Client: The target is bacterial 6-carboxy-5,6,7,8-tetrahydropterin synthase, and the binder is a 77-residue minibinder.

Target sequence: MWIISKEFRFDAAHKLPHHDGKCQRLHGHSFVGKVSIKSDSLKSEGSQVGMVLDYGIIKKYLEPMRDRYLDHHYLNESTGLENPTSEELARWIFNYLKQDGLEGLYSVEIQETCTSSCIYFGEDEA

Starting design: GEEEEEVTEEEQDSFKRNLEAAMRILERLLEELRASGEEVEEPEEEFIEAMRNKDWAAAVRVMKRIMRRRREAAEEQ

The predicted pose of the binder on its target:
Amino acid sequence: MWIISKEFRFDAAHKLPHHDGKCQRLHGHSFVGKVSIKSDSLKSEGSQVGMVLDYGIIKKYLEPMRDRYLDHHYLNESTGLENPTSEELARWIFNYLKQDGLEGLYSVEIQETCTSSCIYFGEDEA
Amino acid sequence: GEEEEEVTEEEQDSFKRNLEAAMRILERLLEELRASGEEVEEPEEEFIEAMRNKDWAAAVRVMKRIMRRRREAAEEQ
């Protein structure tokens, strides 16, 4: 069994309306995201032979989503999330990429600060 | 009436390069404006509109306008 990961970054603004401190107001972060792909096998032929998934393929899913919805956006509006915490963002990104067809998507991790992170594995994992 | 805030290319580039730092400055400016009893919803909406349109000059212009309003409020004391 293998897990491969790809990091991506975005700078964005958001509000957390239910927070009882400064995060309730408009502010921003430099976020680090990490997408992980899981497989029990490696590709047996073609240009990806010996890989779980080509990192370039993962990048092709990540960059359009990042550019259109995350990087330099006001997240409450661009994602439609009322309360875009790291947890809600991780779930939103996971669901977006899964619906967009990213093969073998296992988890999405969001790091809003350098010392803490959230990982989402999907809702209906058996 | 009031004179429009001028925004240089370097100011726009700096804002774009480090949005997190720019957002920290904006947050402080809005806190100070609110503490002085002024409404902050209009400048917030203008900033969000600038981000929506990726109009970095407009975003910086909002920040500069708040700084000017703050100076004017301090002079009245």

How does the binder sit?

Consultant: Every structure and binding effect here, however plausible, is a prediction rather than a measurement. The binder's helix 2 lays L19, E20 and M23 across the target's strands, around D11 to A13 and H27 to S30. The binder's K16, M51 and W56 gather at the target's loop residue H72. In helix 3, E44 and R52 form salt bridges with the target's K15 and E77, respectively.

Client: Is binding enhanced by changing the binder's E to I at position 20?

Consultant: Yes, it is predicted to be greatly enhanced, and this variant becomes the current lead. The glutamate lies against the target's H29 and S30, hydrogen bonding to S30. Isoleucine gives up that bond and rests on D11, G28 and H29. It probably covers the strand surface better while removing a negative charge near the target's D11.

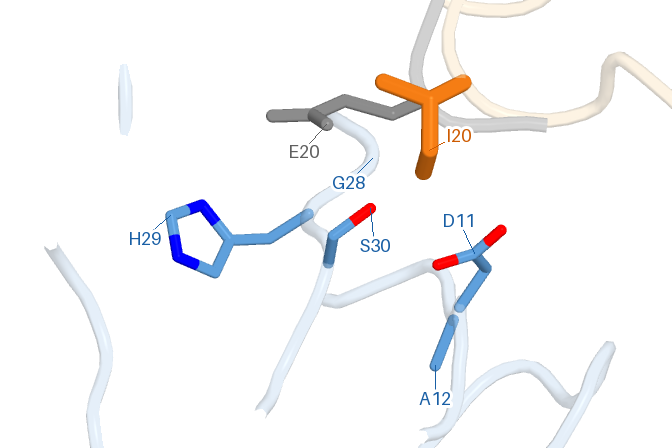
E to I at position 20 by the target's D11, G28, H29 and S30, with the old side chain gray, the new one orange and target residues blue. In every panel, a dashed line is a polar contact in that particular model; only those that persist from model to model count as bonds in the text.

Client: Do E to L at position 27 and I to P at position 48 improve complementarity?

Consultant: No, predicted binding worsens sharply. In the current lead, E27 touches the target's H27 and hydrogen bonds to the G28 backbone, while I48 rests on the target's L26 and Y74. The variant has no reliable pose. Proline may disrupt helix 3, but either substitution could be responsible.

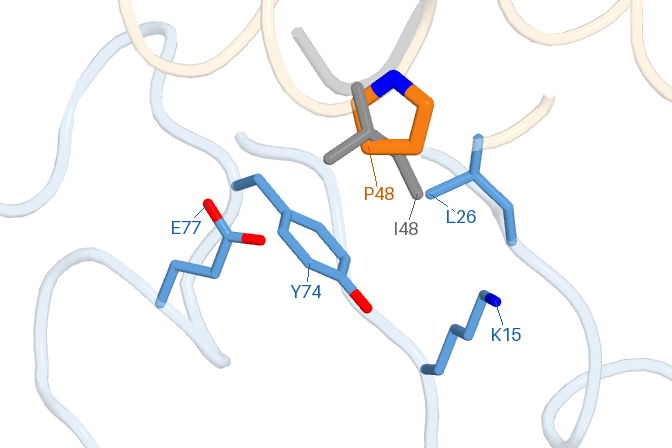
I to P at position 48, laid onto the earlier pose, near the target's L26 and Y74.

Client: Assume E to L at position 27 and R to K at position 34 are introduced. Does binding drop?

Consultant: Yes, it is predicted to drop steeply, with no dependable placement. The binder's R34 lies against the target's R25 despite their like charges, and lysine keeps that charge. Suspicion falls on the recurring leucine, though it is not isolated.

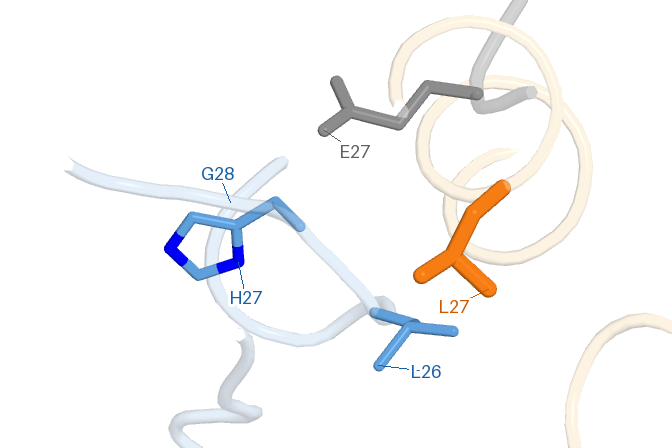
E to L at position 27, laid onto the earlier pose, near the target's L26, H27 and G28.

Client: With L to F at position 19 and I to S at position 20, is binding more or less avid than the current lead's?

Consultant: Less avid, by prediction. Phenylalanine keeps leucine's contacts with the target's D11 and H72 and adds A12. Serine replaces isoleucine's packing with hydrogen bonds to D11 and S30, and the binder's M51 leaves the target's H72 and H73. Either loss could matter.

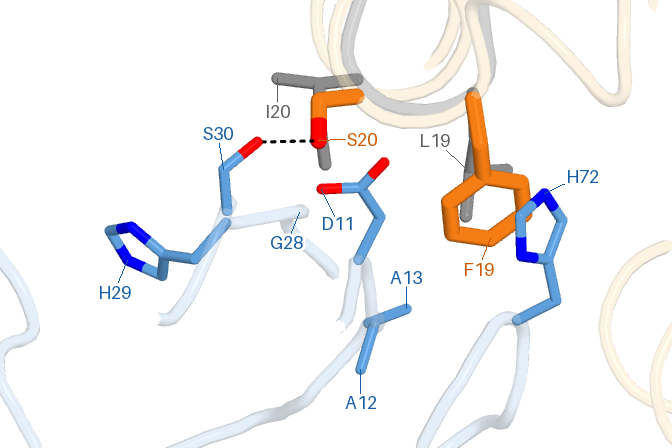
L to F at position 19 and I to S at position 20, near the target's D11, A12, S30 and H72.

Client: Does E to P at position 27 enhance binding?

Consultant: No, predicted binding is greatly diminished. Proline still touches the target's H27 but loses the hydrogen bond to G28. Some new contacts form, yet the binder's L19 and M23 lose part of their packing on the strands, suggesting that proline distorts helix 2.

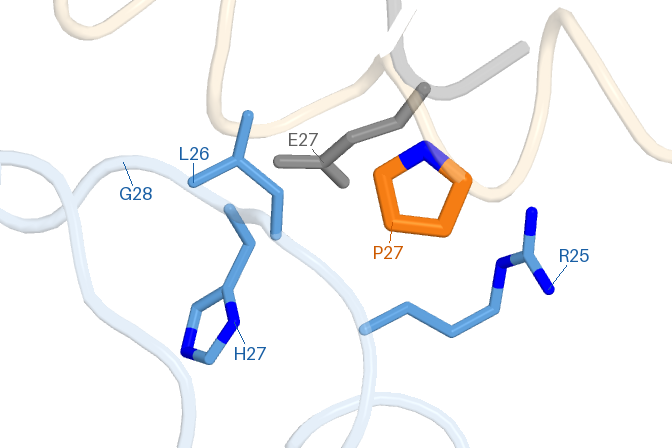
E to P at position 27, near the target's H27 and G28.

Client: Is the fit improved by E to L at position 27 with E to F at position 44?

Consultant: No, predicted binding is much worse, and the pose is uncertain. The binder's E44 pairs with the target's K15 and touches L26. Phenylalanine cannot form that salt bridge, but its effect is inseparable from the leucine's.

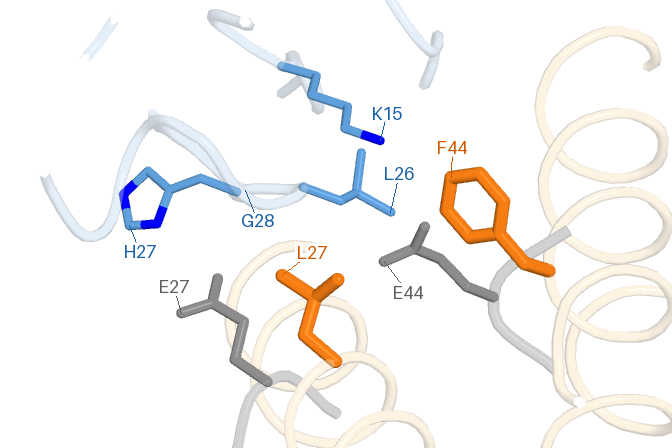
E to L at position 27 and E to F at position 44, near the target's K15, L26, H27 and G28.

Client: Assume L to W at position 19. Does binding fall?

Consultant: Yes, it is predicted to fall. Tryptophan adds the target's A12 and A13 to leucine's contacts. However, the binder's M51 loses the target's H72 and H73, and M23 loses H27. The large ring seems to crowd out its neighbors.

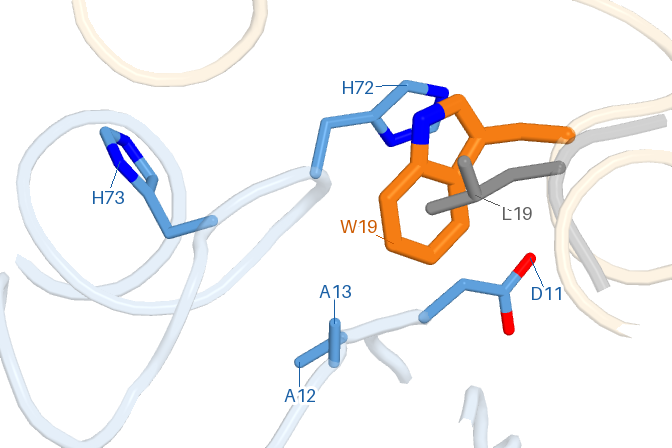
L to W at position 19, near the target's D11, A12, A13 and H72.

Client: Does the variant with E to A at position 10 and K to R at position 54 bind more or less avidly?

Consultant: Much less avidly, the prediction says, and it finds no clear pose. In the current lead, E10 in helix 1 has no persistent target contact, and the loop residue K54 hydrogen bonds to the target's H73. Arginine could do likewise, so the contacts do not explain this.

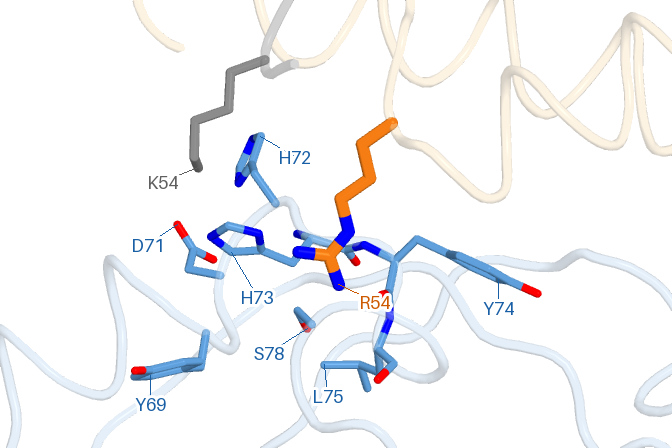
K to R at position 54, laid onto the earlier pose, near the target's D71, H72 and H73.

Client: Is binding enhanced by F to Y at position 47 with R to M at position 52?

Consultant: No, it is predicted to be greatly diminished, with no settled pose. In helix 3, F47 only grazes the target's L26, while R52 pairs with the target's E77. Methionine's inability to make that salt bridge is a plausible cause, though tyrosine's added hydroxyl may contribute.

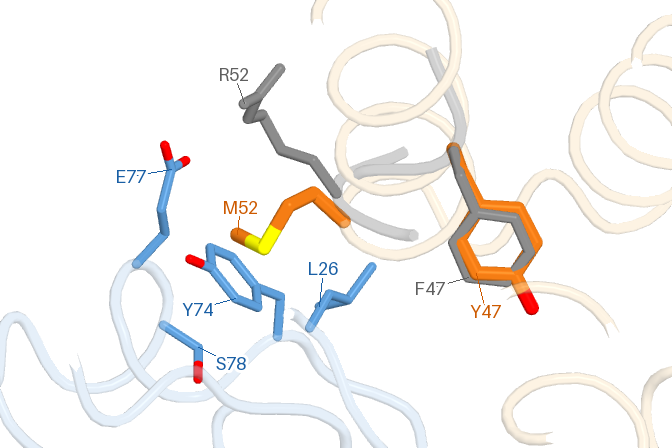
F to Y at position 47 and R to M at position 52, near the target's L26 and E77.

Client: Do L to F at position 19 and M to L at position 51 improve complementarity?

Consultant: Yes, predicted binding improves, and both substitutions enter the current lead. Phenylalanine again adds the target's A12 to D11 and H72. Where methionine presses on H72 and H73, leucine only brushes that area. The binder's I20 gains contact with the target's S30 and R52 packs against E77, although I48 loses L26. The shorter leucine may leave room for the ring, but neither substitution earns the credit alone.

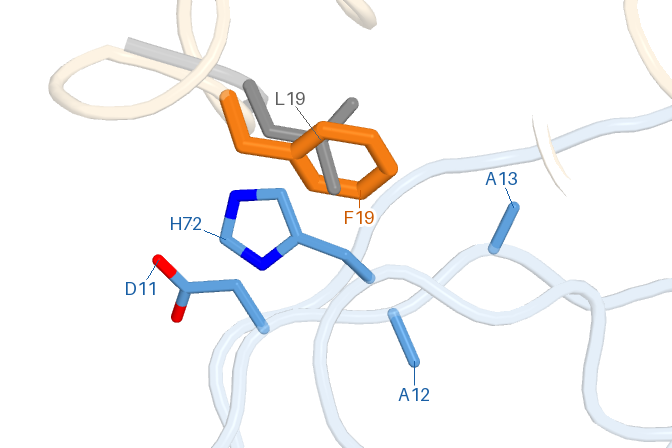
L to F at position 19, near the target's D11, A12 and H72.

Client: Assume R to N at position 24. Does binding drop?

Consultant: No, it is predicted to stay about level, so the current lead stands. Arginine's hydrogen bond to the target's G28 backbone disappears, and asparagine makes no lasting contact. The binder's E27 also loses its contacts, so these interactions appear dispensable.

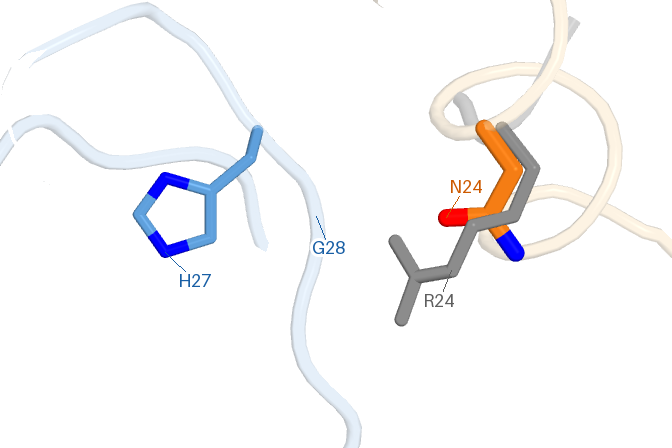
R to N at position 24, near the target's H27 and G28.

Client: Does F to Y at position 19 make binding more or less avid?

Consultant: Far less avid, as predicted here. Tyrosine meets the same target residues, D11, A12 and H72. Elsewhere, the binder's I48 regains the target's L26 and R52 loses its packing on E77. That hardly explains so large a loss, but burying a hydroxyl without a good partner might.

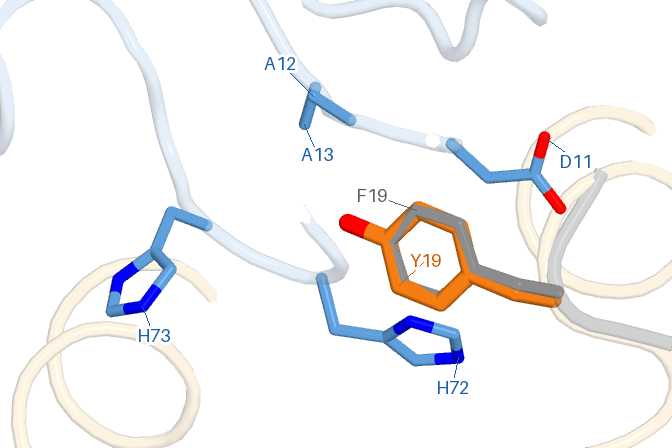
F to Y at position 19, near the target's D11, A12 and H72.

Client: Is binding enhanced by K to L at position 16 with R to Q at position 34?

Consultant: No, predicted binding is much diminished, and the placement is unreliable. The binder's K16 hydrogen bonds to the target's H72 through backbone, which leucine might preserve. Glutamine would remove the like-charge pairing with the target's R25. Neither observation accounts for the loss.

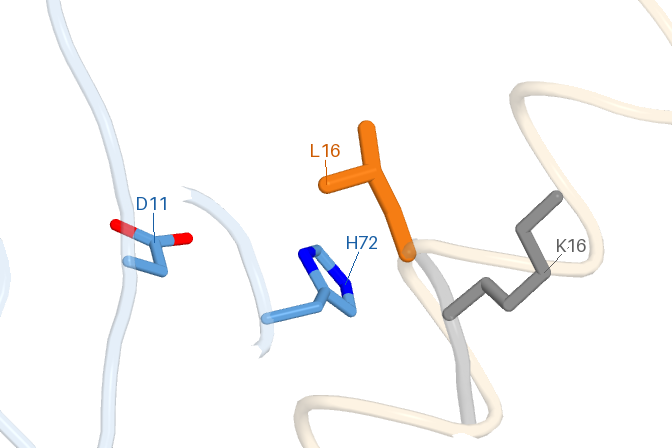
K to L at position 16, laid onto the earlier pose, near the target's D11 and H72.

Client: Does E to T at position 27 improve the fit?

Consultant: No, predicted binding is essentially unchanged. Threonine trades glutamate's contacts with the target's H27 and G28 for a hydrogen bond to the L26 backbone. A negative charge is apparently unnecessary here.

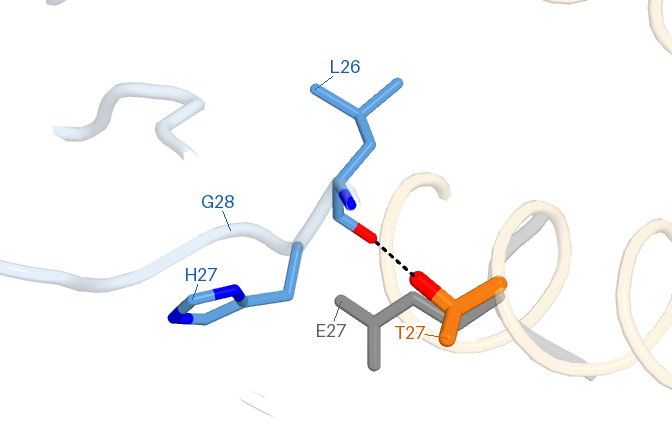
E to T at position 27, near the target's L26, H27 and G28.

Client: Assume E to S at position 27 and A to L at position 73. Does binding decline?

Consultant: No, it is predicted to stay roughly level. Serine, like threonine, bonds to the target's L26 backbone. The binder's position 73, in helix 4, has no steady target contact either way. Neither substitution is carried forward.

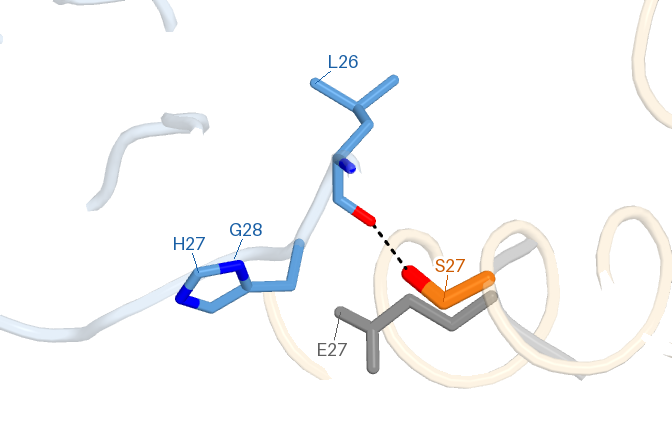
E to S at position 27, near the target's L26, H27 and G28.

Client: With F to V at position 19, is binding more or less avid?

Consultant: It is predicted to be far less avid, with no convincing pose. Valine is probably too short to span the target's D11, A12 and H72 as the ring does, and it suits a helix less well.

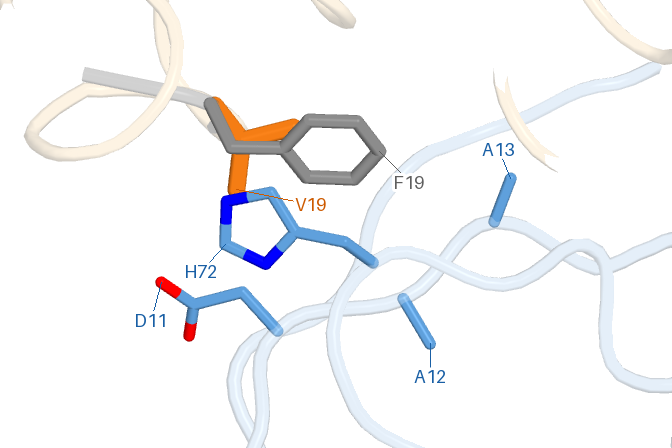
F to V at position 19, near the target's D11, A12 and H72.

Client: Does F to D at position 19 enhance binding?

Consultant: No, predicted binding is greatly diminished, and no pose can be trusted. Aspartate removes the ring's packing and would put a negative charge beside the target's D11, both likely penalties.

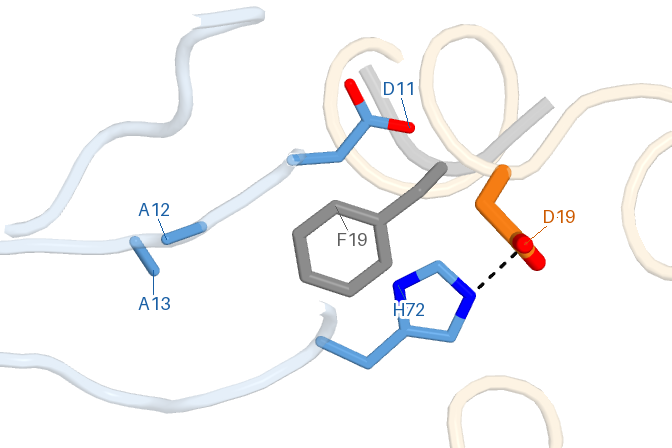
F to D at position 19, near the target's D11, A12 and H72.

Client: Do K to R at position 54 and M to I at position 63 improve complementarity?

Consultant: Yes, predicted binding improves, and both join the current lead. Lysine only skims the target's D67 and H73. Arginine lies against H72 and H73, hydrogen bonding to H73 and to the backbone of D71 and H72. Position 63, in helix 4, has no steady target contact before or after. Arginine's branched, hydrogen-donating tip looks like the reason, but it is not isolated, and it fares badly alongside A10 in the earlier background.

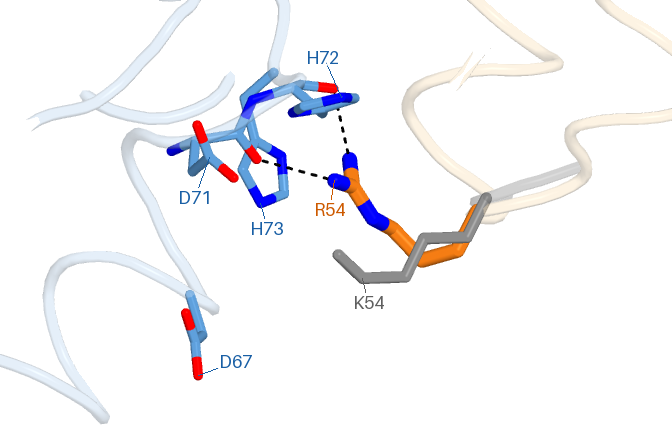
K to R at position 54, near the target's D71, H72 and H73.

Client: Assume E to L at position 27 and R to N at position 52. Does binding drop?

Consultant: Yes, it is predicted to drop sharply. Leucine leaves the target's H27 and G28 for R25. Asparagine keeps a hydrogen bond to the target's E77 but loses arginine's salt bridge and packing. Either substitution could be the cause.

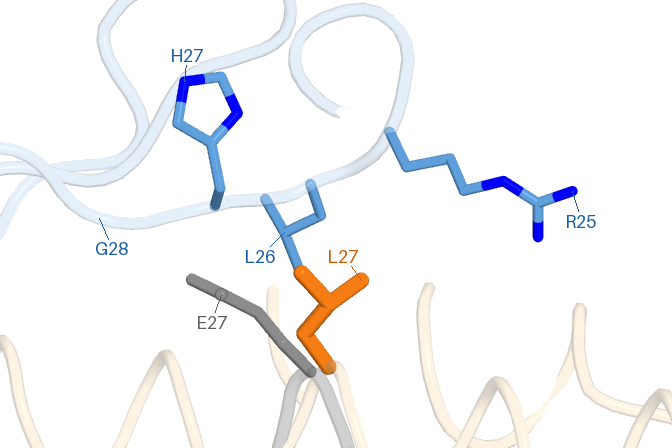
E to L at position 27, near the target's R25, H27 and G28.

Client: Which design is best overall?

Consultant: The one carrying L to F at position 19, E to I at 20, M to L at 51, K to R at 54 and M to I at 63. It has a confidently modelled interface and is predicted to bind far better than the start.

Final design: GEEEEEVTEEEQDSFKRNFIAAMRILERLLEELRASGEEVEEPEEEFIEALRNRDWAAAVRVIKRIMRRRREAAEEQ

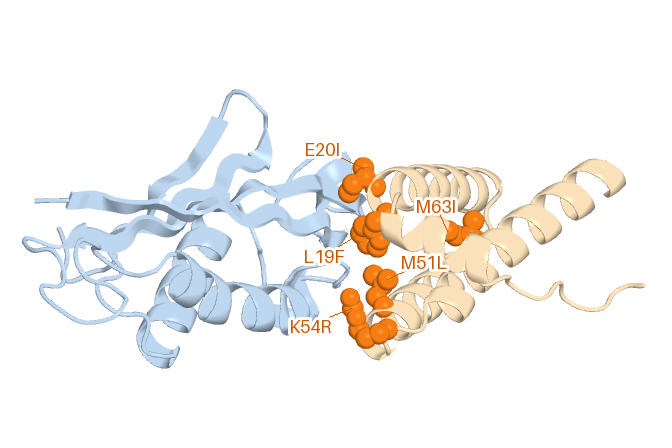
The final complex, with the target pale blue, the binder pale orange and side chains that differ from the start as orange spheres.

Client: What does this target want from a binder?

Consultant: The predictions favor a nonpolar face on helix 2, with F19, I20 and M23 covering the target's strands. Isoleucine at 20 is the clearest single gain. Position 19 suits leucine, or phenylalanine paired with L51, while tryptophan, tyrosine, valine and aspartate all lose ground.

Around that core, the predictions favor R54, together with I63, reaching the target's D71 to H73, with the binder's K16 and W56 also meeting H72. They support keeping the salt bridges from E44 to the target's K15 and from R52 to E77, and I48 against the target's Y74, though these positions change only in pairs.

Position 27 does best with a polar side chain such as glutamate, threonine or serine, and position 24 tolerates asparagine. The things to avoid are proline within the contacting helices and probably leucine at 27, since every variant carrying it is predicted to bind far worse.